Mutations in a minibinder against a Qipengyuania NTP transferase domain-containing protein

The starting design is a 90-residue minibinder that sets its strands and loops against helices and loops of the target, an NTP transferase domain-containing protein from Qipengyuania. All structures and outcomes here are computed, and none was measured in an experiment.

Target, possibly one domain of the protein: MVLVLAGGDGRRIGGGKPLRKLAGQTLLDHALRMARRWSDGRTIVAGTRHDGGDHDDAVFVEDAGGMGGPLAGLAAGLLGAAQSGAETLLVIPVDAPFLPHDLCDRLRERLDTDASAACALAHSNGRDHPTCSLWQVAEAQAGVESVKAGKNHSLMRLAETVGCVRVEWPTGDEIDPFFNINSAEDLAIAGKMFDQS

Starting design: MKFEYIEEKLGKNVKKLKAVYLDVGDNFYRAAIVQSGDDYYLVIKKIMNKKNPELFSNKMFQYKISKEDAEKLVKNPELQKEVVKEILSQ

The two are predicted to dock like this:
Amino acid sequence: MVLVLAGGDGRRIGGGKPLRKLAGQTLLDHALRMARRWSDGRTIVAGTRHDGGDHDDAVFVEDAGGMGGPLAGLAAGLLGAAQSGAETLLVIPVDAPFLPHDLCDRLRERLDTDASAACALAHSNGRDHPTCSLWQVAEAQAGVESVKAGKNHSLMRLAETVGCVRVEWPTGDEIDPFFNINSAEDLAIAGKMFDQS
Amino acid sequence: MKFEYIEEKLGKNVKKLKAVYLDVGDNFYRAAIVQSGDDYYLVIKKIMNKKNPELFSNKMFQYKISKEDAEKLVKNPELQKEVVKEILSQ
């Protein structure tokens, strides 16, 4: 099962980030296309509701209350995953349209080969990408209860709490596949990247 | 079934074959059948006490088991839960 984190206000890109277009399709459409690579069923979308196209394979959920930021979206997605009987939840952001095709397989392999971890997250160019991550649903839900009682509601706090492992993507190419679109300049860069693919 | 408690921590380069989740009293656990090389283990992780959910735990208990017992437990998650309940009640 896959969760798309579509929350956030997108102020630097002029708002409505999931509906911004890259090569004629919305960022949400790109994210859902990528999610289909890794999901055998419906994809959960957390954040503001957007009607940017026909999304029969998507279930839109509201952010969980009592916590802030992307943790609220993850908590809502974990609830949906648990209700569907999913054991793991892959998380991807709406603002990274070039995620590697092997994202899920490499995160899953790393998670399945560690005796204690309940989270695997992507790492590249010296940065953790906690919005590109795979979670054991039951442990992550328990972890949310612990983290929301504190002051730090970041995904990294949750990953540290439940135990995480990192998977390195090589960046020998000029372009990081985890490139995020946060501004109009980023969108223009993404347009060039898409034309070259 | 015979269960040999192991003090040395398993870590990386294992293969998790089958996991189950269960409550025993107020505590929530994950139990997994784990392969490391030619050896098999039952790994029990205490996740939390439900009365104190703000205190997440990662404490692990590890038991060496035979390949034959590992195969039985992988195929029968309910048997795996019953075995774990018995271990934790002692």

At one end of the interface, the binder's G11, N13 and V14 form backbone hydrogen bonds with the target's T113 and A115. In the middle, the binder's Y21, R30, K45 and I47 surround the target's E139. At the other end, the binder's F56 rests on the target's A142, G143, S146, T161 and V162. Every mutation is in the binder, and each round starts from, and is compared with, the best design so far.

Round 1. L10Q, N13T and F56L together give a large predicted loss. Before, L10 grazes the target's A115, N13 pairs with the T113 backbone, and F56 covers the patch around G143. The variant has no reliable pose. Leucine may cover that patch less well than a flat ring, but the three mutations cannot be separated.

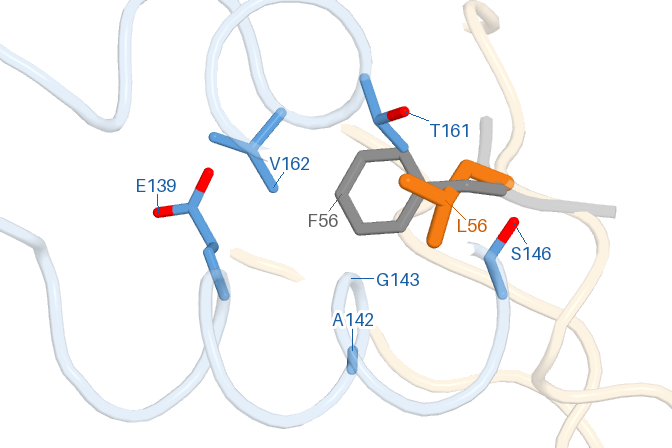
F56L, with the variant laid onto the earlier design's pose, near target E139, A142, G143, S146, T161 and V162 (old side chain gray, new orange, target blue). The close-ups each come from a single predicted structure, whose polar contacts are dashed; the text counts only contacts that most of the models share.

Round 2. F28A is predicted to bind much worse. The ring on strand 2 only brushes the target's A138, yet without it the binder cannot be placed with confidence. So light a contact hardly explains this, and the ring may also support neighbouring binder side chains.

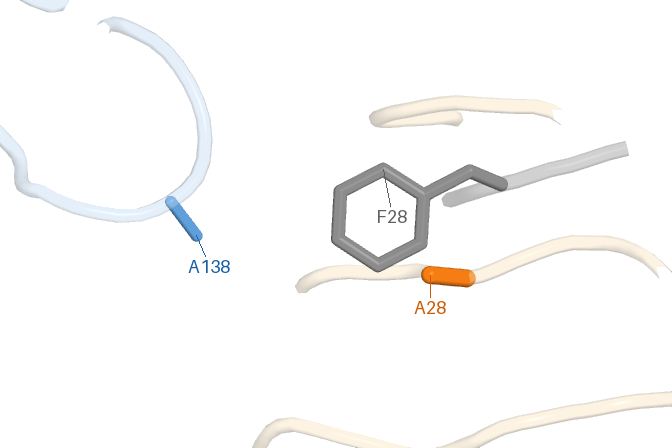
F28A beside target A138.

Round 3. K45R brings a large predicted loss. The strand 3 lysine forms a salt bridge with the target's E139 and a hydrogen bond to the S116 backbone, while the arginine variant finds no dependable pose. Both are positive, so the size and shape of the charged tip probably matter too.

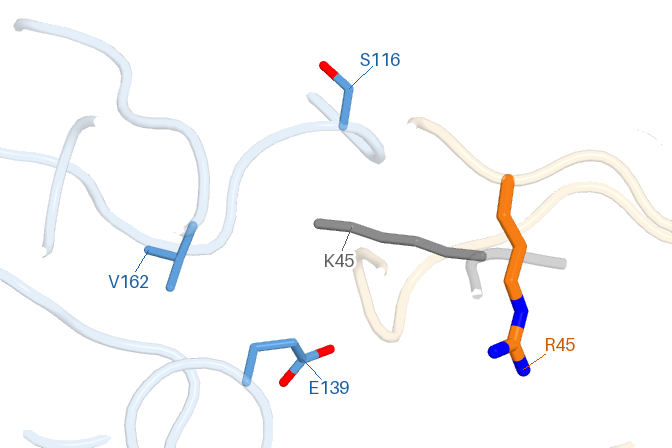
K45R with target S116, E139 and V162.

Round 4. With M48Y, N58P and Y63F, the design is predicted to bind far worse. M48 lies against the target's A142, N58 hydrogen-bonds to the T161 backbone, and Y63 has no consistent contact. The variant's placement is uncertain. Proline cannot donate a hydrogen bond and may disturb strand 4, though it is not tested alone.

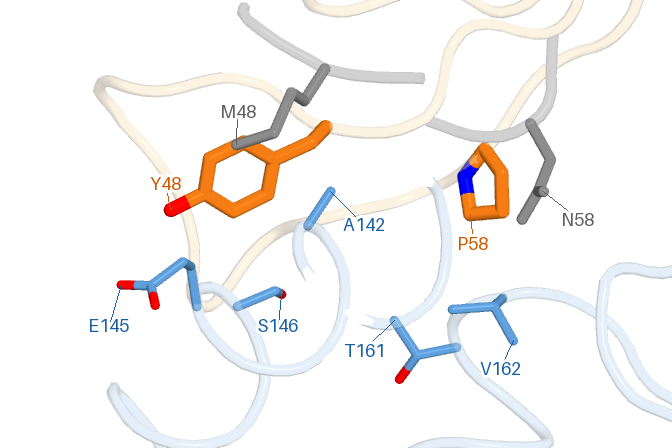
M48Y and N58P near target A142, E145, S146, T161 and V162.

Round 5. V24I, N27T and L55A yield a predicted gain and are carried forward. None of the new side chains holds a target contact, and of the old ones only L55 skims S146. Elsewhere, the binder's F28 now meets the target's A142, and its P53 backbone hydrogen-bonds to S146. This suggests a small reseating that cannot be credited to any one mutation.

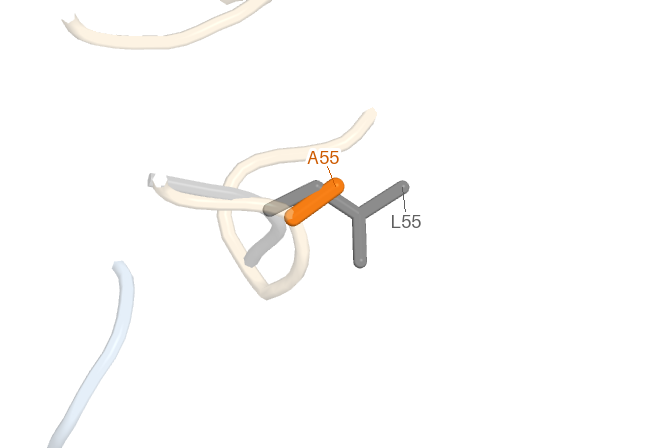
L55A, with no target residue close enough to draw.

Round 6. L10M, N13F and M60H produce a large predicted loss. They replace a light touch on the target's A115, a residue paired with the T113 backbone, and a methionine resting on S116. No trustworthy pose remains. Phenylalanine may distort the loop, or histidine may fit poorly against S116, but neither is isolated.

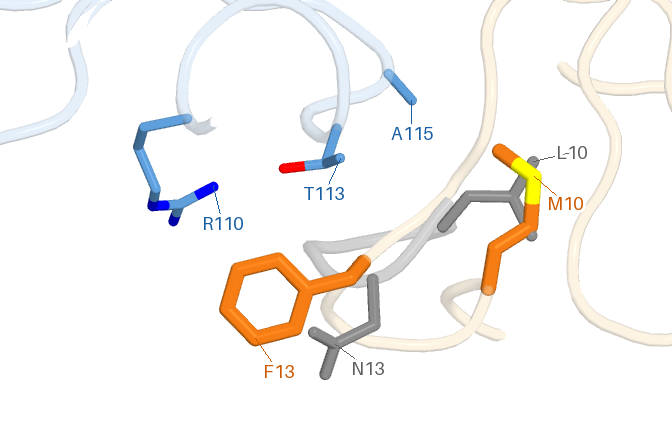
N13F and L10M near target R110, T113 and A115.

Round 7. Q35E leaves predicted binding about the same and is not kept. Neither side chain at this strand 2 position engages the target, so the added negative charge presumably has little to act on.

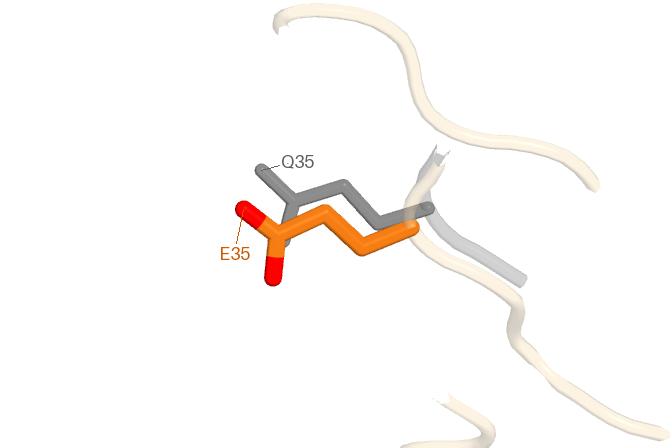
Q35E, with no target residue in drawing range.

Round 8. K46Y makes no appreciable predicted difference and is set aside. Position 46 stays clear of the target either way, consistent with side chains alternating faces along a strand. The binder's K16 gains packing on the target's D114, while its R30 loses the salt bridge to E139.

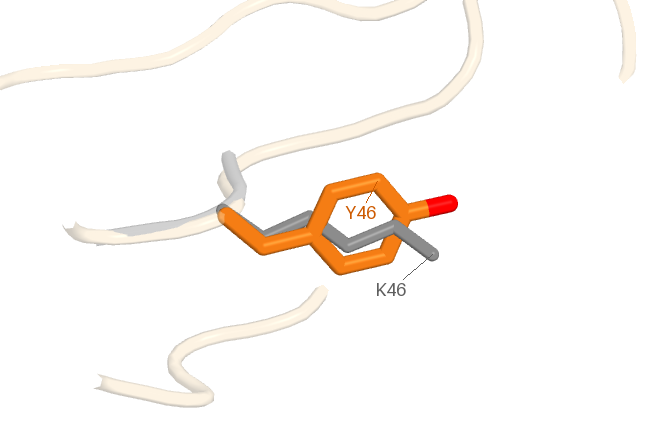
K46Y, with no target residue near enough to show.

Round 9. For K45D, the result is a large predicted loss. In the best design so far, the lysine bonds to the target's S116 and V162 backbones as well as E139. The aspartate variant has no credible pose, plausibly because a short acid cannot donate those hydrogen bonds and would repel E139.

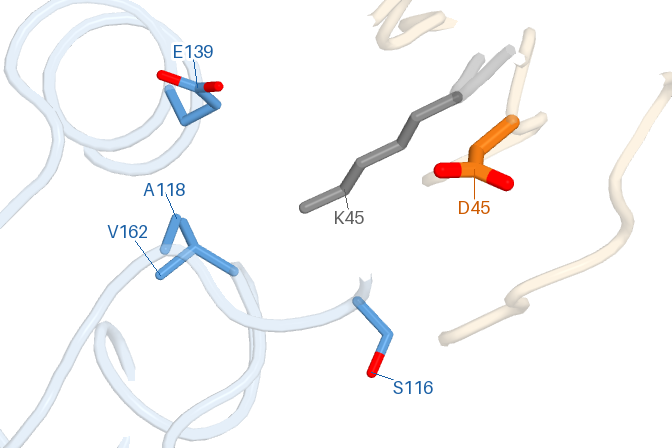
K45D with target S116, A118, E139 and V162.

Round 10. F28A, now on the design from round 5, is predicted to bind far worse. Here the ring lies on the target's A138 and A142. Alanine keeps neither contact, and the binder's N13 also loses its backbone bond to T113. A methyl group seems too small to cover this nonpolar stretch of helix.

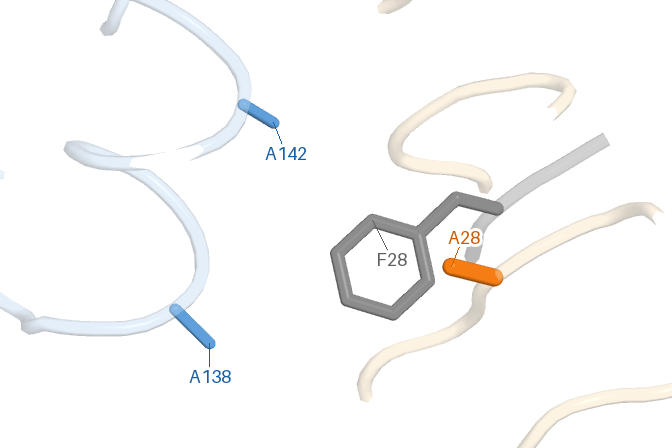
F28A beside target A138 and A142.

Round 11. K45V leads to a large predicted loss. The lysine's bonds to the target's S116, V162 and E139 give way to an unresolved pose. Valine suits a strand but has neither reach nor charge. With the arginine and aspartate results, this points to a site specific for lysine's long chain and compact ammonium group.

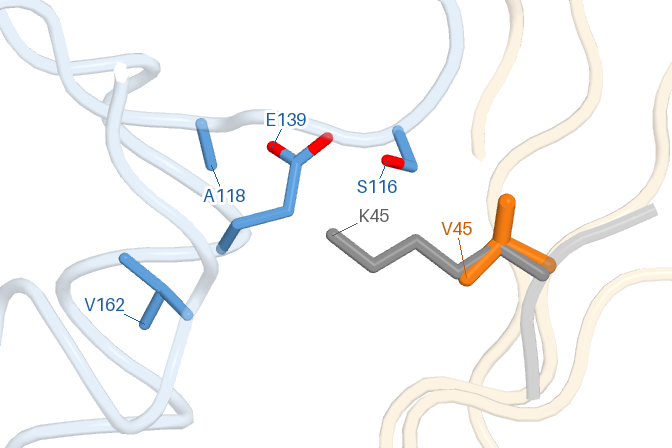
K45V with target S116, A118, E139 and V162.

Round 12. The K16Y variant is predicted to bind much worse. On strand 1, K16 hydrogen-bonds to the target's L111 and D114 backbones and leans on D112. With tyrosine, the complex cannot be modelled confidently. A rigid, neutral ring probably suits these backbone oxygens and acidic residues poorly.

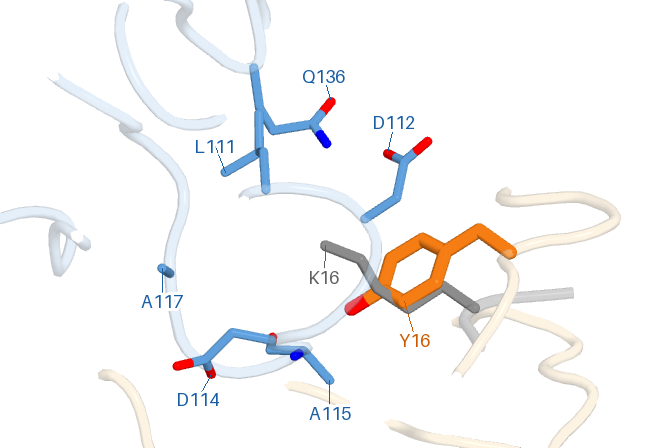
K16Y with target L111, D112, D114, A115, A117 and Q136.

Round 13. K16F comes out as a large predicted loss. Phenylalanine does settle against the target's D112, D114 and A115, but the lysine's hydrogen bonds are gone. Aromatic packing apparently cannot replace a flexible, positive side chain here.

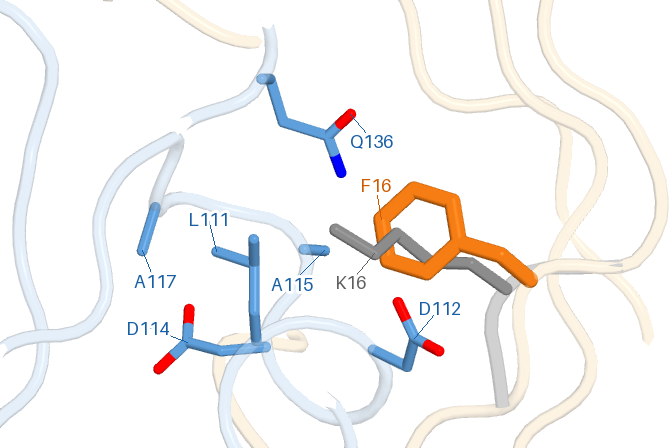
K16F with target L111, D112, D114, A115, A117 and Q136.

Round 14. Q62N is predicted to bind better and joins the best design so far. Neither amide on strand 4 has a lasting target contact. The binder's K16 gains packing on the target's D114, but that also appears in round 8 without benefit, so the contacts leave this gain unexplained.

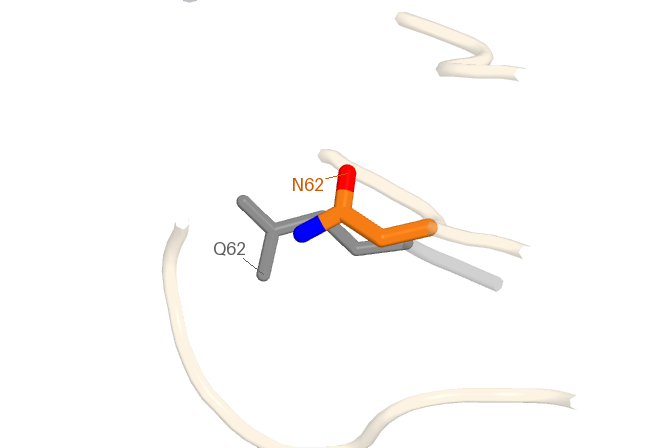
Q62N, with no target residue close enough to draw.

Round 15. F28Y gives a predicted loss. Phenylalanine covers the target's A138 and A142, whereas tyrosine only grazes A138. The binder's E54 gains a backbone hydrogen bond to S146, which does not make up the difference. The hydroxyl may push the ring off the alanines, suggesting that this position needs both bulk and a nonpolar tip.

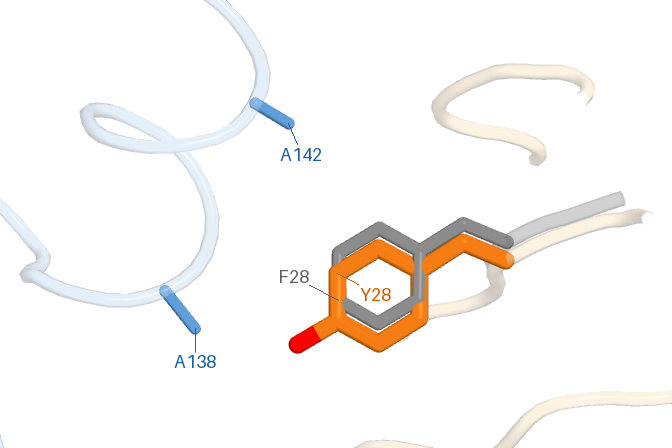
F28Y beside target A138 and A142.

Round 16. A19Q delivers a predicted gain and is kept. Alanine on strand 1 makes no regular contact, while the longer glutamine hydrogen-bonds to the target's Q136. The binder's R30 gains bonds to the S116 and A117 backbones and packing on E139. In exchange, its N13 loses the bond to T113, and its K16 those to L111 and D114. The new polar contacts appear to outweigh the old.

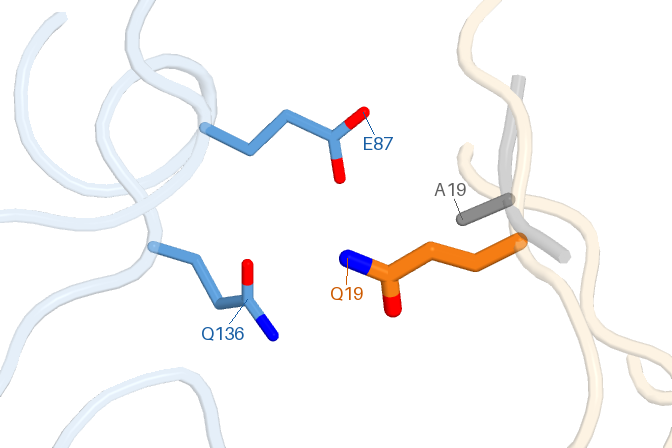
A19Q with target E87 and Q136.

Round 17. R30H, P53S and F56H together are predicted to bind far worse. Before, R30 links the target's A115–A117 backbone to E139, P53 brushes S146, and F56 covers the patch around G143. The variant has no convincing pose. Histidine is shorter than arginine, mostly neutral, and more polar than phenylalanine, so either histidine could be responsible, and P53S cannot be excluded.

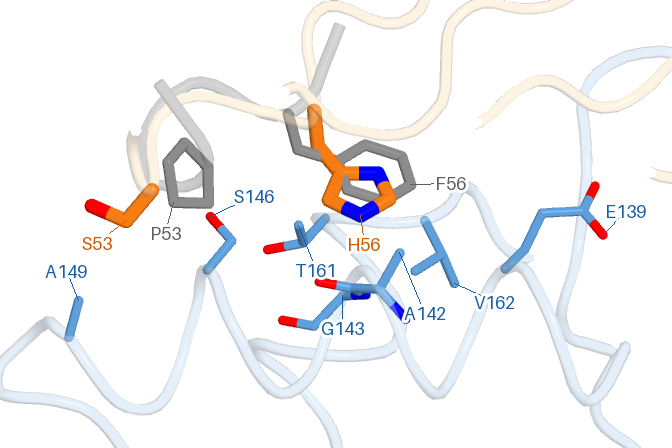
F56H and P53S near target E139, A142, G143, S146, A149, T161 and V162.

The best design overall comes from round 16 and carries A19Q, V24I, N27T, L55A and Q62N. It is predicted to bind far better than the start, with a confidently modelled interface.

Final design: MKFEYIEEKLGKNVKKLKQVYLDIGDTFYRAAIVQSGDDYYLVIKKIMNKKNPEAFSNKMFNYKISKEDAEKLVKNPELQKEVVKEILSQ

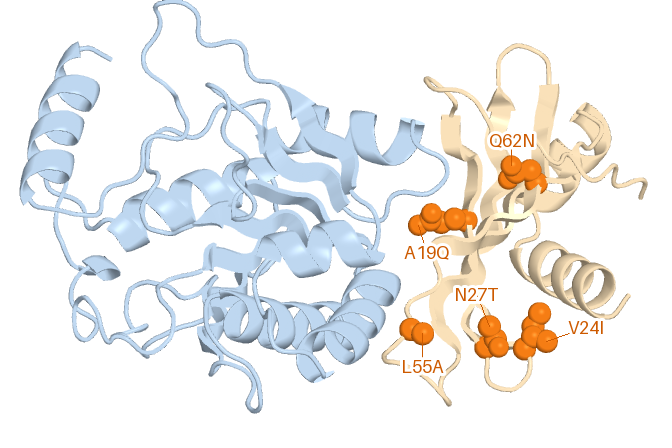
The final complex, with the target pale blue, the binder pale orange and side chains that differ from the start as orange spheres.

For this target, the predictions favor a polar centre flanked by nonpolar packing. Binder position 45 wants lysine, which ties the target's E139 to nearby backbone; arginine, aspartate and valine all fare much worse. Position 28 favors phenylalanine against A138, over both alanine and tyrosine. Position 19 benefits from a glutamine reaching Q136. At position 16, beside the target's D112, lysine is preferred to aromatic rings, although its original hydrogen bonds prove dispensable.

The binder's R30, M48, F56, N58 and M60 also carry the modelled interface, supplying a long cation by E139, nonpolar cover around A142 and S116, and an amide for the T161 backbone. They are mutated only in groups, so the case for keeping each is weaker, and the contacts of V14, Y21, I47 and E54 go untested. The predictions favor preserving this core, avoiding histidine or proline swaps within it, and exploring its margins, where modest mutations can bring gains without touching the target.